# Reading a minibinder interface with a DUF4123 protein

The target is a DUF4123 domain-containing protein from Enterobacterales, possibly a single domain of it.

Target sequence: MVNENISFMNCAISIETRMQSYYNSPFSMSAEDREFLKDKQNQIRLIKAVSEYDLPVFVIGHDPECKNREIDNFVRHDSFILRLALLVLSVRLNIHNGTRAQSFYWMCSEEAVSFIERLDDMQTIDAIIRGELYFKPVRPLPELAEGDWSSIFGNDKPHMELAAYLQLRYEDWSN

Starting minibinder, 64 residues: MTIFERVYAESKTDEEMVENLKEALKDGSEDELLQSHEDVFDFLKGTDNDELVESLLIAVAEAA

Structure prediction before any mutation:
Amino acid sequence: MVNENISFMNCAISIETRMQSYYNSPFSMSAEDREFLKDKQNQIRLIKAVSEYDLPVFVIGHDPECKNREIDNFVRHDSFILRLALLVLSVRLNIHNGTRAQSFYWMCSEEAVSFIERLDDMQTIDAIIRGELYFKPVRPLPELAEGDWSSIFGNDKPHMELAAYLQLRYEDWSN
Amino acid sequence: MTIFERVYAESKTDEEMVENLKEALKDGSEDELLQSHEDVFDFLKGTDNDELVESLLIAVAEAA
């Protein structure tokens, strides 16, 4: 089974540090996070930390202001963009099936859920490229790399949005 | 030839590749660890086998 936290982190590392970025990054990160990510030791520490974490380290957001951005057709074939699209489609399937508690952790807002549910495969790819769907770390990357998960979810807004989503969507959720 | 290049060439199955990488990295230097990390990311670009890539990245991270 593929670990979604590792999959999102691999995409973030690849897109932010290893690919030419003449398109908008789908990751909403600070300049400090991007600089942190350039250091290979930090990449290794992040992969180790997120592999041990059982809650989402990225949340999915929806920005409707991005719907009219022009798309370079070359970007539609980018392997990491396609991998992000597959992750979003997996989240959509988990919403419909209600099968695993961990699968609900990837949702951050009712707007994003509603938007994801309406998209077909090509629309999902285009939404990611435009930034209509974006991926934001729940904490600064240096904090994620340290692995102190108790401090990550204390007062974090994305954590509260995930908890609110789970309550509204699936009332029998016990975690 | 890097550690990952040797492991890739010598391994016949995905499971063998992961185990061989873990074993080779036990005695690896910091530079060899960093190079293995880079090599696995380069391999990721060329494969659709996300489960294998995940296992290889974890093997490197656990050796760190």

The site is largely helical. It offers hydrophobic side chains (target Ile6, Ile13, Ile44, Ile47 and Phe80), polar ones (target Asn3, Ser7, Asn10, Gln41 and Gln43) and positive charges (target Arg18, Lys40 and Arg83). The binder meets it with helices 3 and 4 and the loop between them.

All structures and binding changes here are computed rather than measured, and reflect how a model judges each predicted interface.

Mutations always refer to the binder. Each variant is built on, and compared with, the best design so far, called the incumbent.

## 1. Glu30Asp/Glu51Asp

Binder Glu30, in helix 3, hydrogen-bonds to target Gln41. Binder Glu51, in helix 4, bonds to the backbone of target Met1 and touches target Val2. What is the binding consequence of shortening both?

Prediction: Greatly reduced binding. The model cannot place the variant confidently, and the start remains the incumbent. Aspartate keeps the charge, so reach or its lower helix propensity may be responsible.

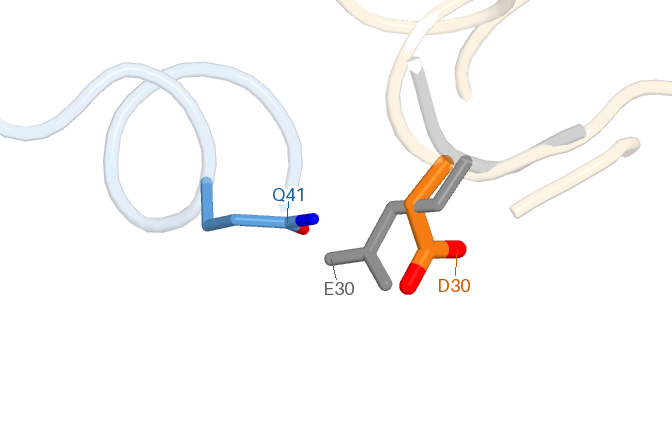
Glu30Asp is overlaid on the earlier pose near target Gln41, with the old side chain gray, the new one orange and target residues blue. Here and below, any dashes link polar atoms that lie close in one sampled model; some don't hold up in repeat predictions, and the text doesn't count them.

## 2. Leu34Val/Glu51Val

Binder Leu34, in helix 3, rests against target Lys40 and Gln41, while binder Glu51 meets target Met1 and Val2. With valine at both, does binding go up, go down or stay flat?

Prediction: Sharply up, making this the incumbent. Binder Val34 keeps both neighbours, Val51 touches target Met1, and binder Glu38 gains a salt bridge to target Lys40. A smaller residue at 34 may let that pair meet, though neither mutation is tested alone.

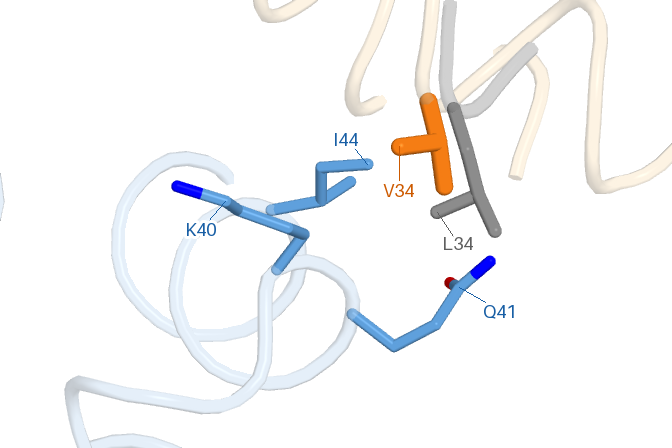
Leu34Val is shown with target Lys40, Gln41 and Ile44.

## 3. Glu30Thr/His37Gln

Binder Glu30 now only grazes target Gln41. Binder His37, in helix 3, hydrogen-bonds to target Gln43 and lies against target Gln43 and Ile44. How well does this variant bind?

Prediction: Probably far less well than before, with no reliable placement. Glutamine can still form hydrogen bonds but may not replace the ring's packing, and threonine suits helices poorly.

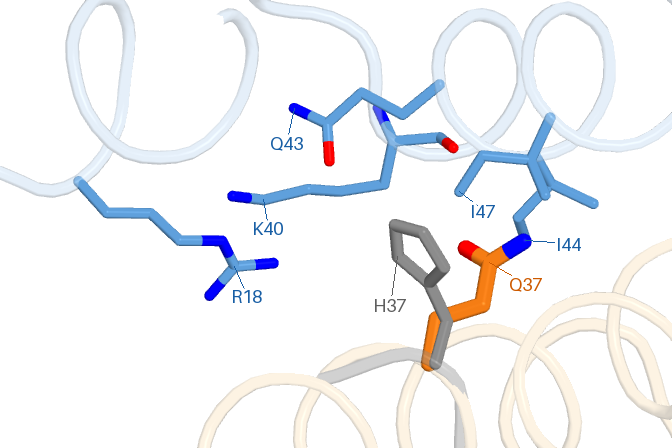
His37Gln is overlaid on the earlier pose near target Gln43 and Ile44.

## 4. Leu57Phe/Ala61Lys

In helix 4, binder Leu57 contacts target Ile47, and binder Ala61 sits against target Ile47 and Lys48. Does enlarging both weaken or strengthen the grip?

Prediction: It weakens it greatly, and no convincing complex forms. Crowding around target Ile47 is a plausible cause, as is repulsion between the new lysine and target Lys48.

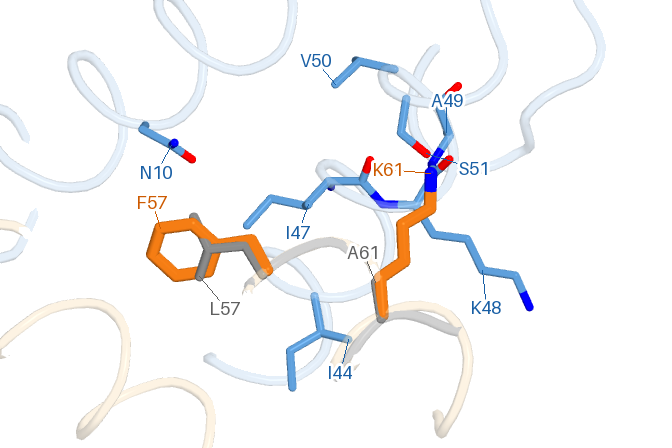
Leu57Phe/Ala61Lys is overlaid on the earlier pose near target Asn10, Ile47, Lys48 and Ser51.

## 5. His37Trp/Glu54Leu

Binder His37 meets target Gln43 and Ile44. Binder Glu54, in helix 4, touches target Val2 and Ile6 and hydrogen-bonds to target Ser7 and the backbone of target Asn3. Should this pair enter affinity maturation?

Prediction: No; it seems to undermine binding severely, leaving the binder's position uncertain. Leucine's side chain cannot make glutamate's hydrogen bonds, and tryptophan may be too large for histidine's place.

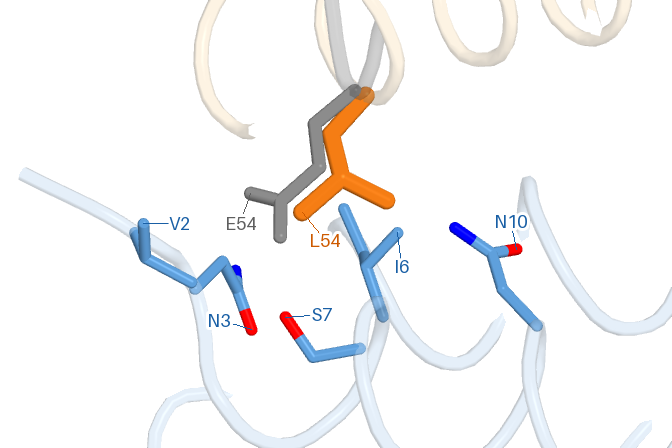
Glu54Leu is overlaid on the earlier pose near target Asn3, Ile6 and Ser7.

## 6. Leu33Thr/Phe41Ile

In helix 3, binder Leu33 brushes target Ile44, and binder Phe41 nestles among target Asn10, Ile13, Arg18 and Ile47. How would you characterise the outcome?

Prediction: Heavily impaired binding, without a dependable pose. Both replacements branch close to the backbone, which may strain the helix or fit awkwardly against the target.

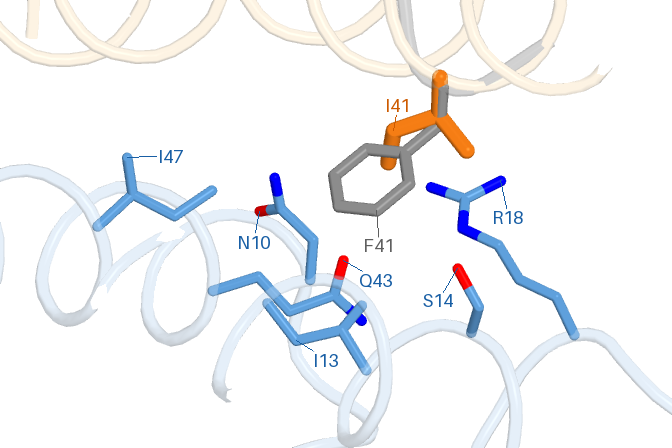
Phe41Ile is overlaid on the earlier pose near target Asn10, Ile13, Arg18 and Ile47.

## 7. Phe41Asp/Thr47Arg

Binder Phe41 covers the patch around target Ile13 and Ile47. Binder Thr47, in the loop, makes a backbone hydrogen bond with target Arg83. What do two new charges mean for binding?

Prediction: Greatly reduced binding, and the model settles on no clear arrangement. Aspartate probably pays a penalty for shedding water beside the isoleucines, while arginine may repel target Arg83.

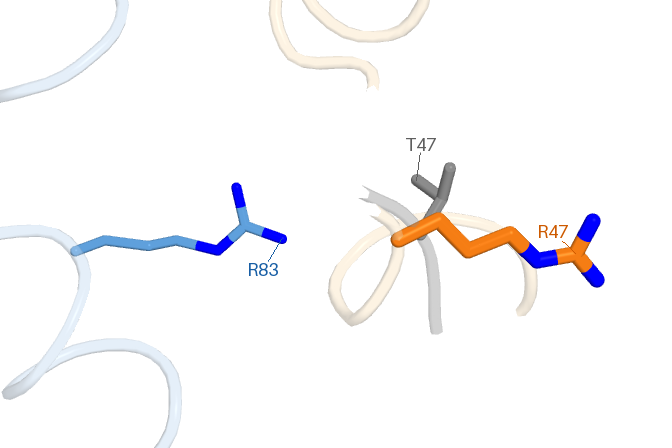
Thr47Arg is overlaid on the earlier pose near target Arg83.

## 8. Glu38His/Glu54Ile

Binder Glu38, in helix 3, forms salt bridges with target Arg18 and Lys40. Binder Glu54 hydrogen-bonds to target Asn3 and Ser7. Is binding up, down or flat?

Prediction: Far down, with no trustworthy complex. A mostly neutral histidine would give up the salt bridges, and isoleucine the hydrogen bonds. Either loss could be enough.

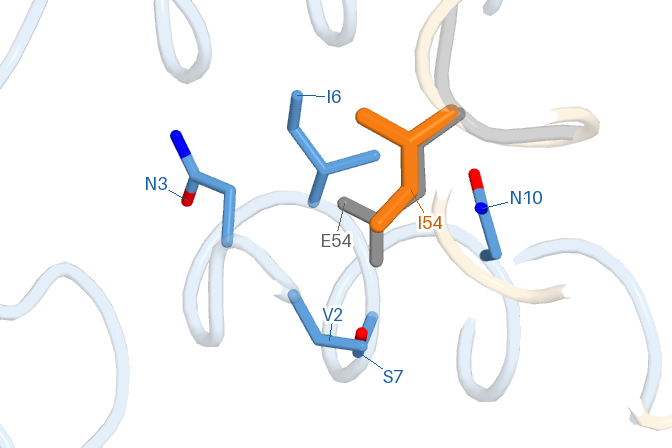
Glu54Ile is overlaid on the earlier pose near target Asn3, Ile6 and Ser7.

## 9. Leu33Val/His37Met

Binder Leu33 lightly contacts target Ile44, while binder His37 leans on that residue and bonds to target Gln43. How well does the binder hold after these mutations?

Prediction: Probably much less well, and its placement is unresolved. Methionine offers packing without histidine's polar ring. Three different replacements now suggest that binder His37 matters, although each comes with another mutation.

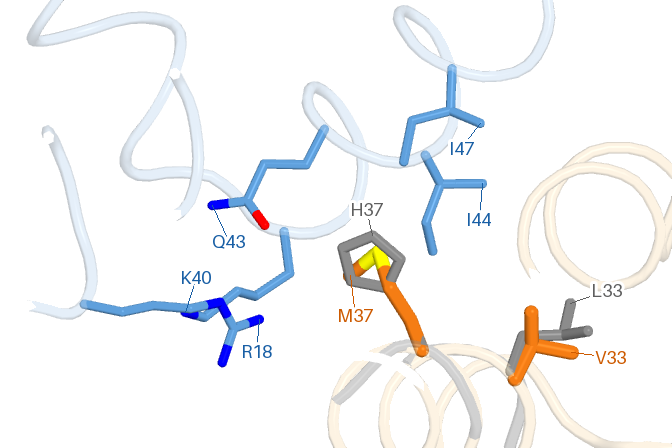
Leu33Val/His37Met is overlaid on the earlier pose near target Lys40, Gln43 and Ile44.

## 10. Asp14Pro/Glu54Asn

Binder Asp14, in helix 2, has no consistent target contact. Binder Glu54 touches target Val2 and Ile6 and bonds to target Asn3 and Ser7. Does the pair weaken or strengthen the grip?

Prediction: It strengthens it, and the variant becomes the incumbent. Binder Asn54 still touches target Ile6 and hydrogen-bonds to target Ser7 and Asn10, suggesting that a short amide suits this polar helix face. Binder Pro14 makes no lasting contact, but could contribute through the fold.

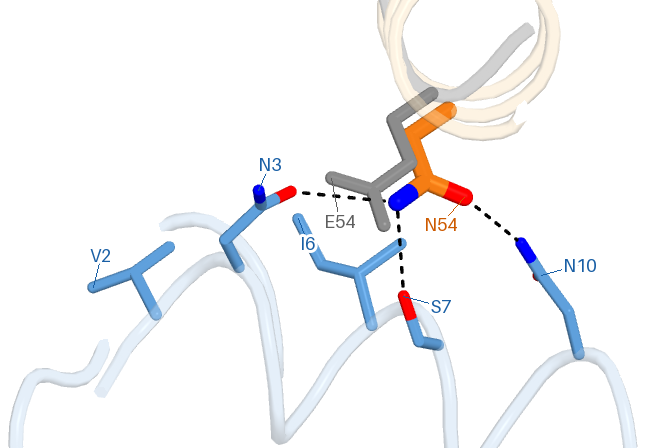
Glu54Asn is shown with target Asn3, Ile6, Ser7 and Asn10.

## 11. Glu30Ser/Asn54Val

Binder Glu30 skims target Gln41, and binder Asn54 bonds to target Ser7 and Asn10. Do these mutations belong in an affinity-maturation round?

Prediction: No; they seem to damage binding badly, and no credible pose emerges. Like leucine and isoleucine, valine at 54 has no side-chain group for hydrogen bonding, a likely common cause.

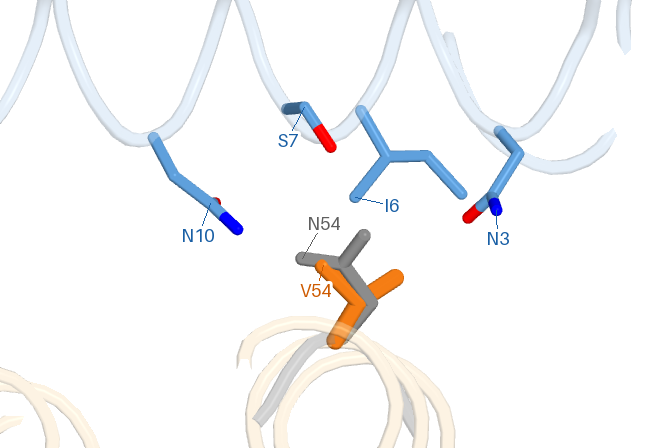
Asn54Val is overlaid on the earlier pose near target Ile6, Ser7 and Asn10.

## 12. Phe41Met/Asn54Ser

Binder Phe41 contacts target Asn10, Ile13, Arg18 and Ile47, while binder Asn54 engages target Ile6, Ser7 and Asn10. How would you describe binding after both change?

Prediction: Essentially unchanged binding, so the incumbent stays. Binder Met41 trades target Ile47 for Ser14, and binder Ser54 keeps only target Ile6. Binder Glu38 adds a backbone hydrogen bond with target Arg18. The new contacts may offset the lost bonds, or a small polar residue may suffice at 54.

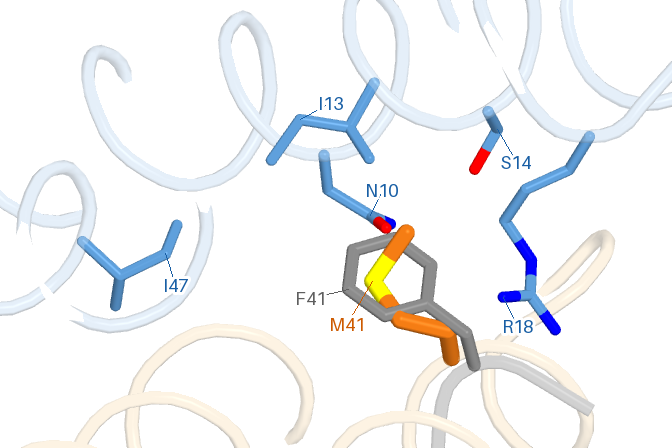
Phe41Met is shown with target Asn10, Ile13, Ser14, Arg18 and Ile47.

## 13. Glu30Met/Val51Ser

Binder Glu30 scarcely reaches target Gln41, and binder Val51 has no stable target contact in the incumbent. What is the consequence for binding?

Prediction: Roughly unaltered binding, and neither mutation is kept. Binder Met30 settles against target Gln41, while binder Ser51 stays free. Binder Val34 loses target Gln41, binder Phe41 loses target Ile47, and binder Lys45 nears the like-charged target Arg18. Small gains and losses may cancel.

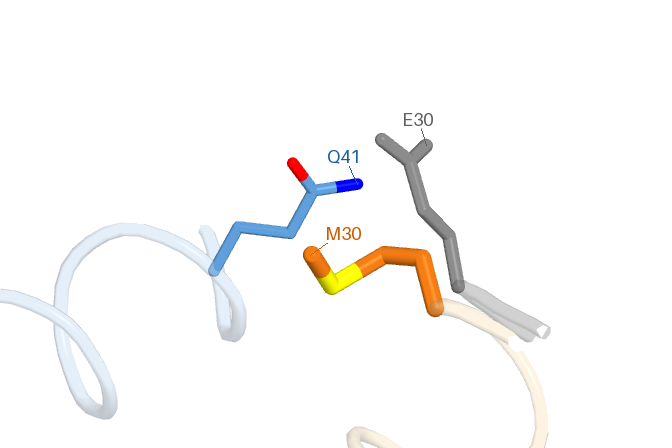
Glu30Met is shown with target Gln41.

## 14. Leu33Lys/Glu38Leu

Binder Leu33 just reaches target Ile44, and binder Glu38 pairs with target Arg18 and Lys40. Does binding move up, move down or stay flat?

Prediction: Steeply down, with no secure placement. Removing an acid and adding a base probably suits this positive patch poorly. Lysine at 33 could also disturb the binder's own packing.

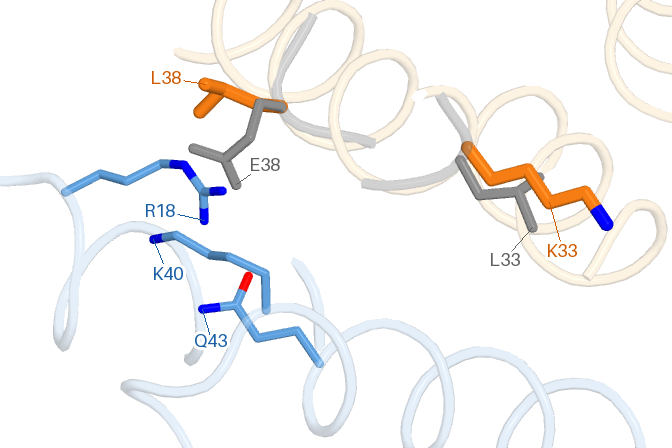
Leu33Lys/Glu38Leu is overlaid on the earlier pose near target Arg18, Lys40 and Gln43.

## 15. Asn54Tyr/Ala61Val

Binder Asn54 bonds to target Ser7 and Asn10, and binder Ala61 abuts target Ile47 and Lys48. How well does the variant bind?

Prediction: Probably far less well than the incumbent, and the model finds no definite pose. Both mutations add bulk, which may hold helix 4 away from the target.

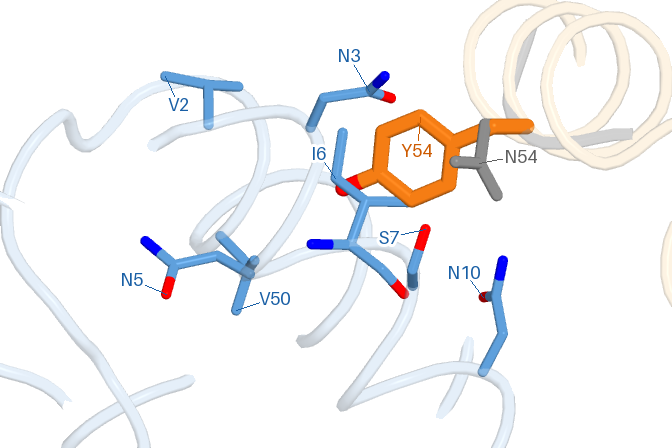
Asn54Tyr is overlaid on the earlier pose near target Asn3, Ile6, Ser7 and Asn10.

## 16. Phe41His/Leu44Tyr

Binder Phe41 lies among target Asn10, Ile13, Arg18 and Ile47. Binder Leu44, in helix 3, contacts target Phe80 and Arg83, with a backbone hydrogen bond to the latter. Does this pair weaken or strengthen the grip?

Prediction: It weakens it. Binder His41 hydrogen-bonds to target Asn10 and Ser14 but leaves target Arg18 and Ile47. Binder Tyr44 keeps leucine's contacts and adds target Asn10, while binder Asn54 swaps its bond to that residue for the backbone of target Asn3. The new polar contacts may not repay the lost packing.

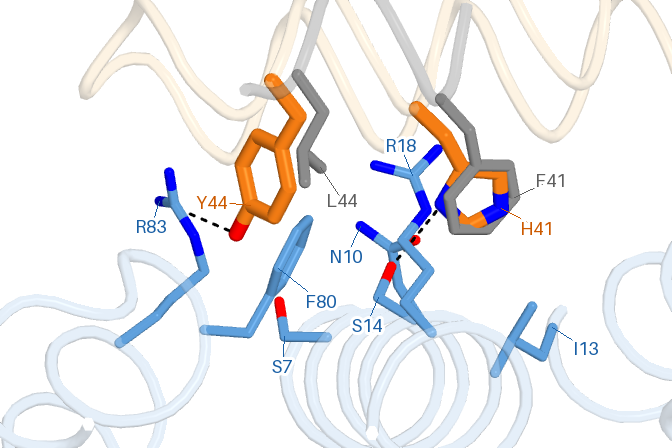
Phe41His/Leu44Tyr is shown with target Asn10, Ile13, Ser14, Phe80 and Arg83.

## 17. Leu33Met/Ile58Met

Binder Leu33 grazes target Ile44, and binder Ile58, in helix 4, rests on target Ile6 and Ser51. Should these methionines go forward into affinity maturation?

Prediction: No; they seem to undermine binding. Both keep the same neighbours, so the contacts do not explain the decline.

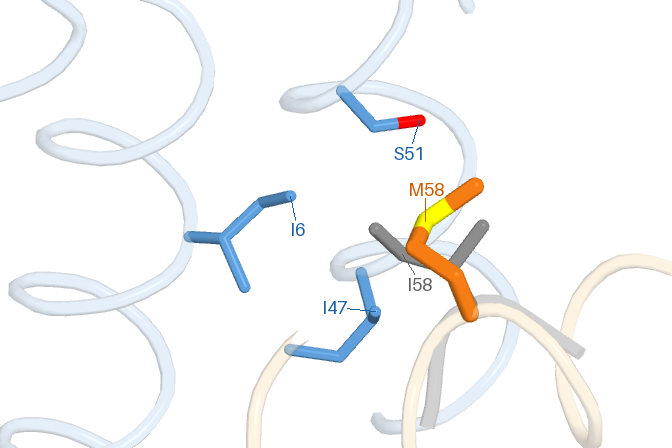
Ile58Met is shown with target Ile6, Ile47 and Ser51.

## 18. Leu44Pro/Leu57Arg

Binder Leu44 sits against target Phe80 and Arg83, and binder Leu57 against target Ile47. How would you characterise binding with both replaced?

Prediction: Severely impaired binding, with no reliable complex. Proline probably distorts helix 3 where its backbone meets target Arg83, and arginine would bring charge to a hydrophobic contact.

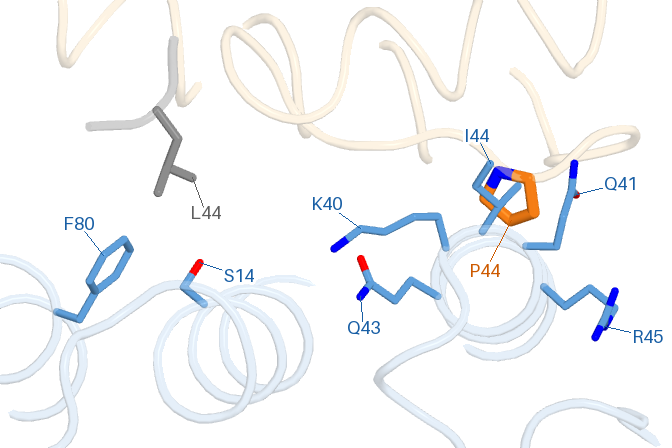
Leu44Pro is overlaid on the earlier pose, with target residues including Ser14, Gln43 and Phe80.

## 19. Gly28Ala/Phe41Leu

Binder Gly28, in a loop, has no regular target contact. Binder Phe41 touches target Asn10, Ile13, Arg18 and Ile47. What is the binding consequence?

Prediction: Enhanced binding, giving a new incumbent. Binder Leu41 touches only target Arg18, binder Ala28 stays off the interface, and binder Asn54 gains a bond to the backbone of target Asn3. Binder Val34, Glu38 and Leu57 respectively lose packing with target Gln41, the salt bridge to target Lys40 and packing with target Ile47. These contacts do not readily explain the gain. Leucine may fit with less strain, or alanine may steady the loop.

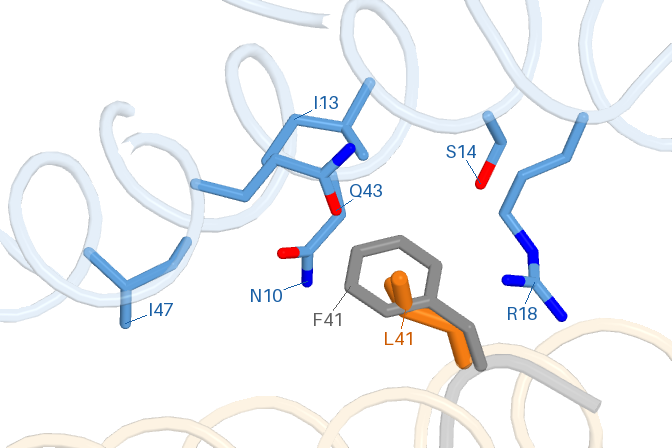
Phe41Leu is shown with target Asn10, Ile13, Arg18 and Ile47.

## What this target wants from a binder

Variant 19 is the best design overall, with predicted binding far better than the start. It carries Asp14Pro/Gly28Ala/Leu34Val/Phe41Leu/Glu51Val/Glu54Asn.

Final sequence: MTIFERVYAESKTPEEMVENLKEALKDASEDELVQSHEDVLDFLKGTDNDVLVNSLLIAVAEAA

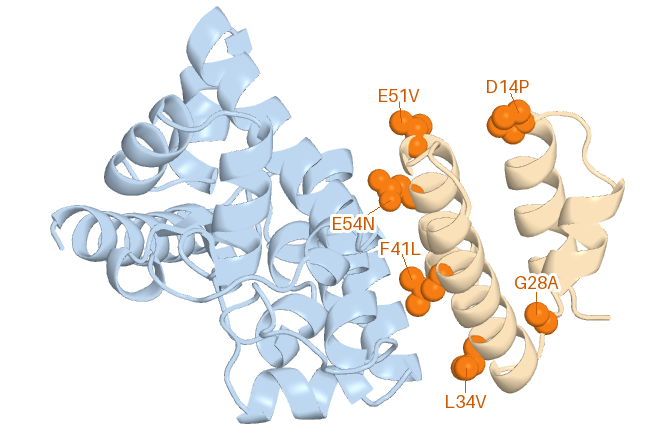
The final complex shows the target in pale blue and the binder in pale orange, with side chains that differ from the start as orange spheres.

Because the mutations come in pairs, preferences at single positions are inferences. On binder helix 3, the predictions favor valine at 34 against target Lys40, histidine at 37 against target Gln43 and Ile44, and glutamate at 38, which joins binder Asp42 in pairing with target Arg18. Binder position 41 suits a hydrophobic residue without branching next to the backbone: leucine appears in the best design, and phenylalanine and methionine seem tolerated. Binder Leu44 and Lys45 cover target Phe80, while target Arg83 is held by binder Asp50 and by backbone bonds at binder positions 44 and 47.

On binder helix 4, the predictions favor a small polar residue at 54, especially asparagine facing target Asn3, Ser7 and Asn10, followed by leucine at 57, isoleucine at 58 and alanine at 61. Binder positions 30 and 51 accept some changes, though not aspartate at both.

The predictions disfavor variants that replace binder Leu33, His37 or Glu38, put hydrophobic or bulky residues at 54, or put isoleucine or polar residues at 41. They also argue against enlarging 57 and 61, placing proline in helix 3, and adding positive charge near the target's arginines and lysines.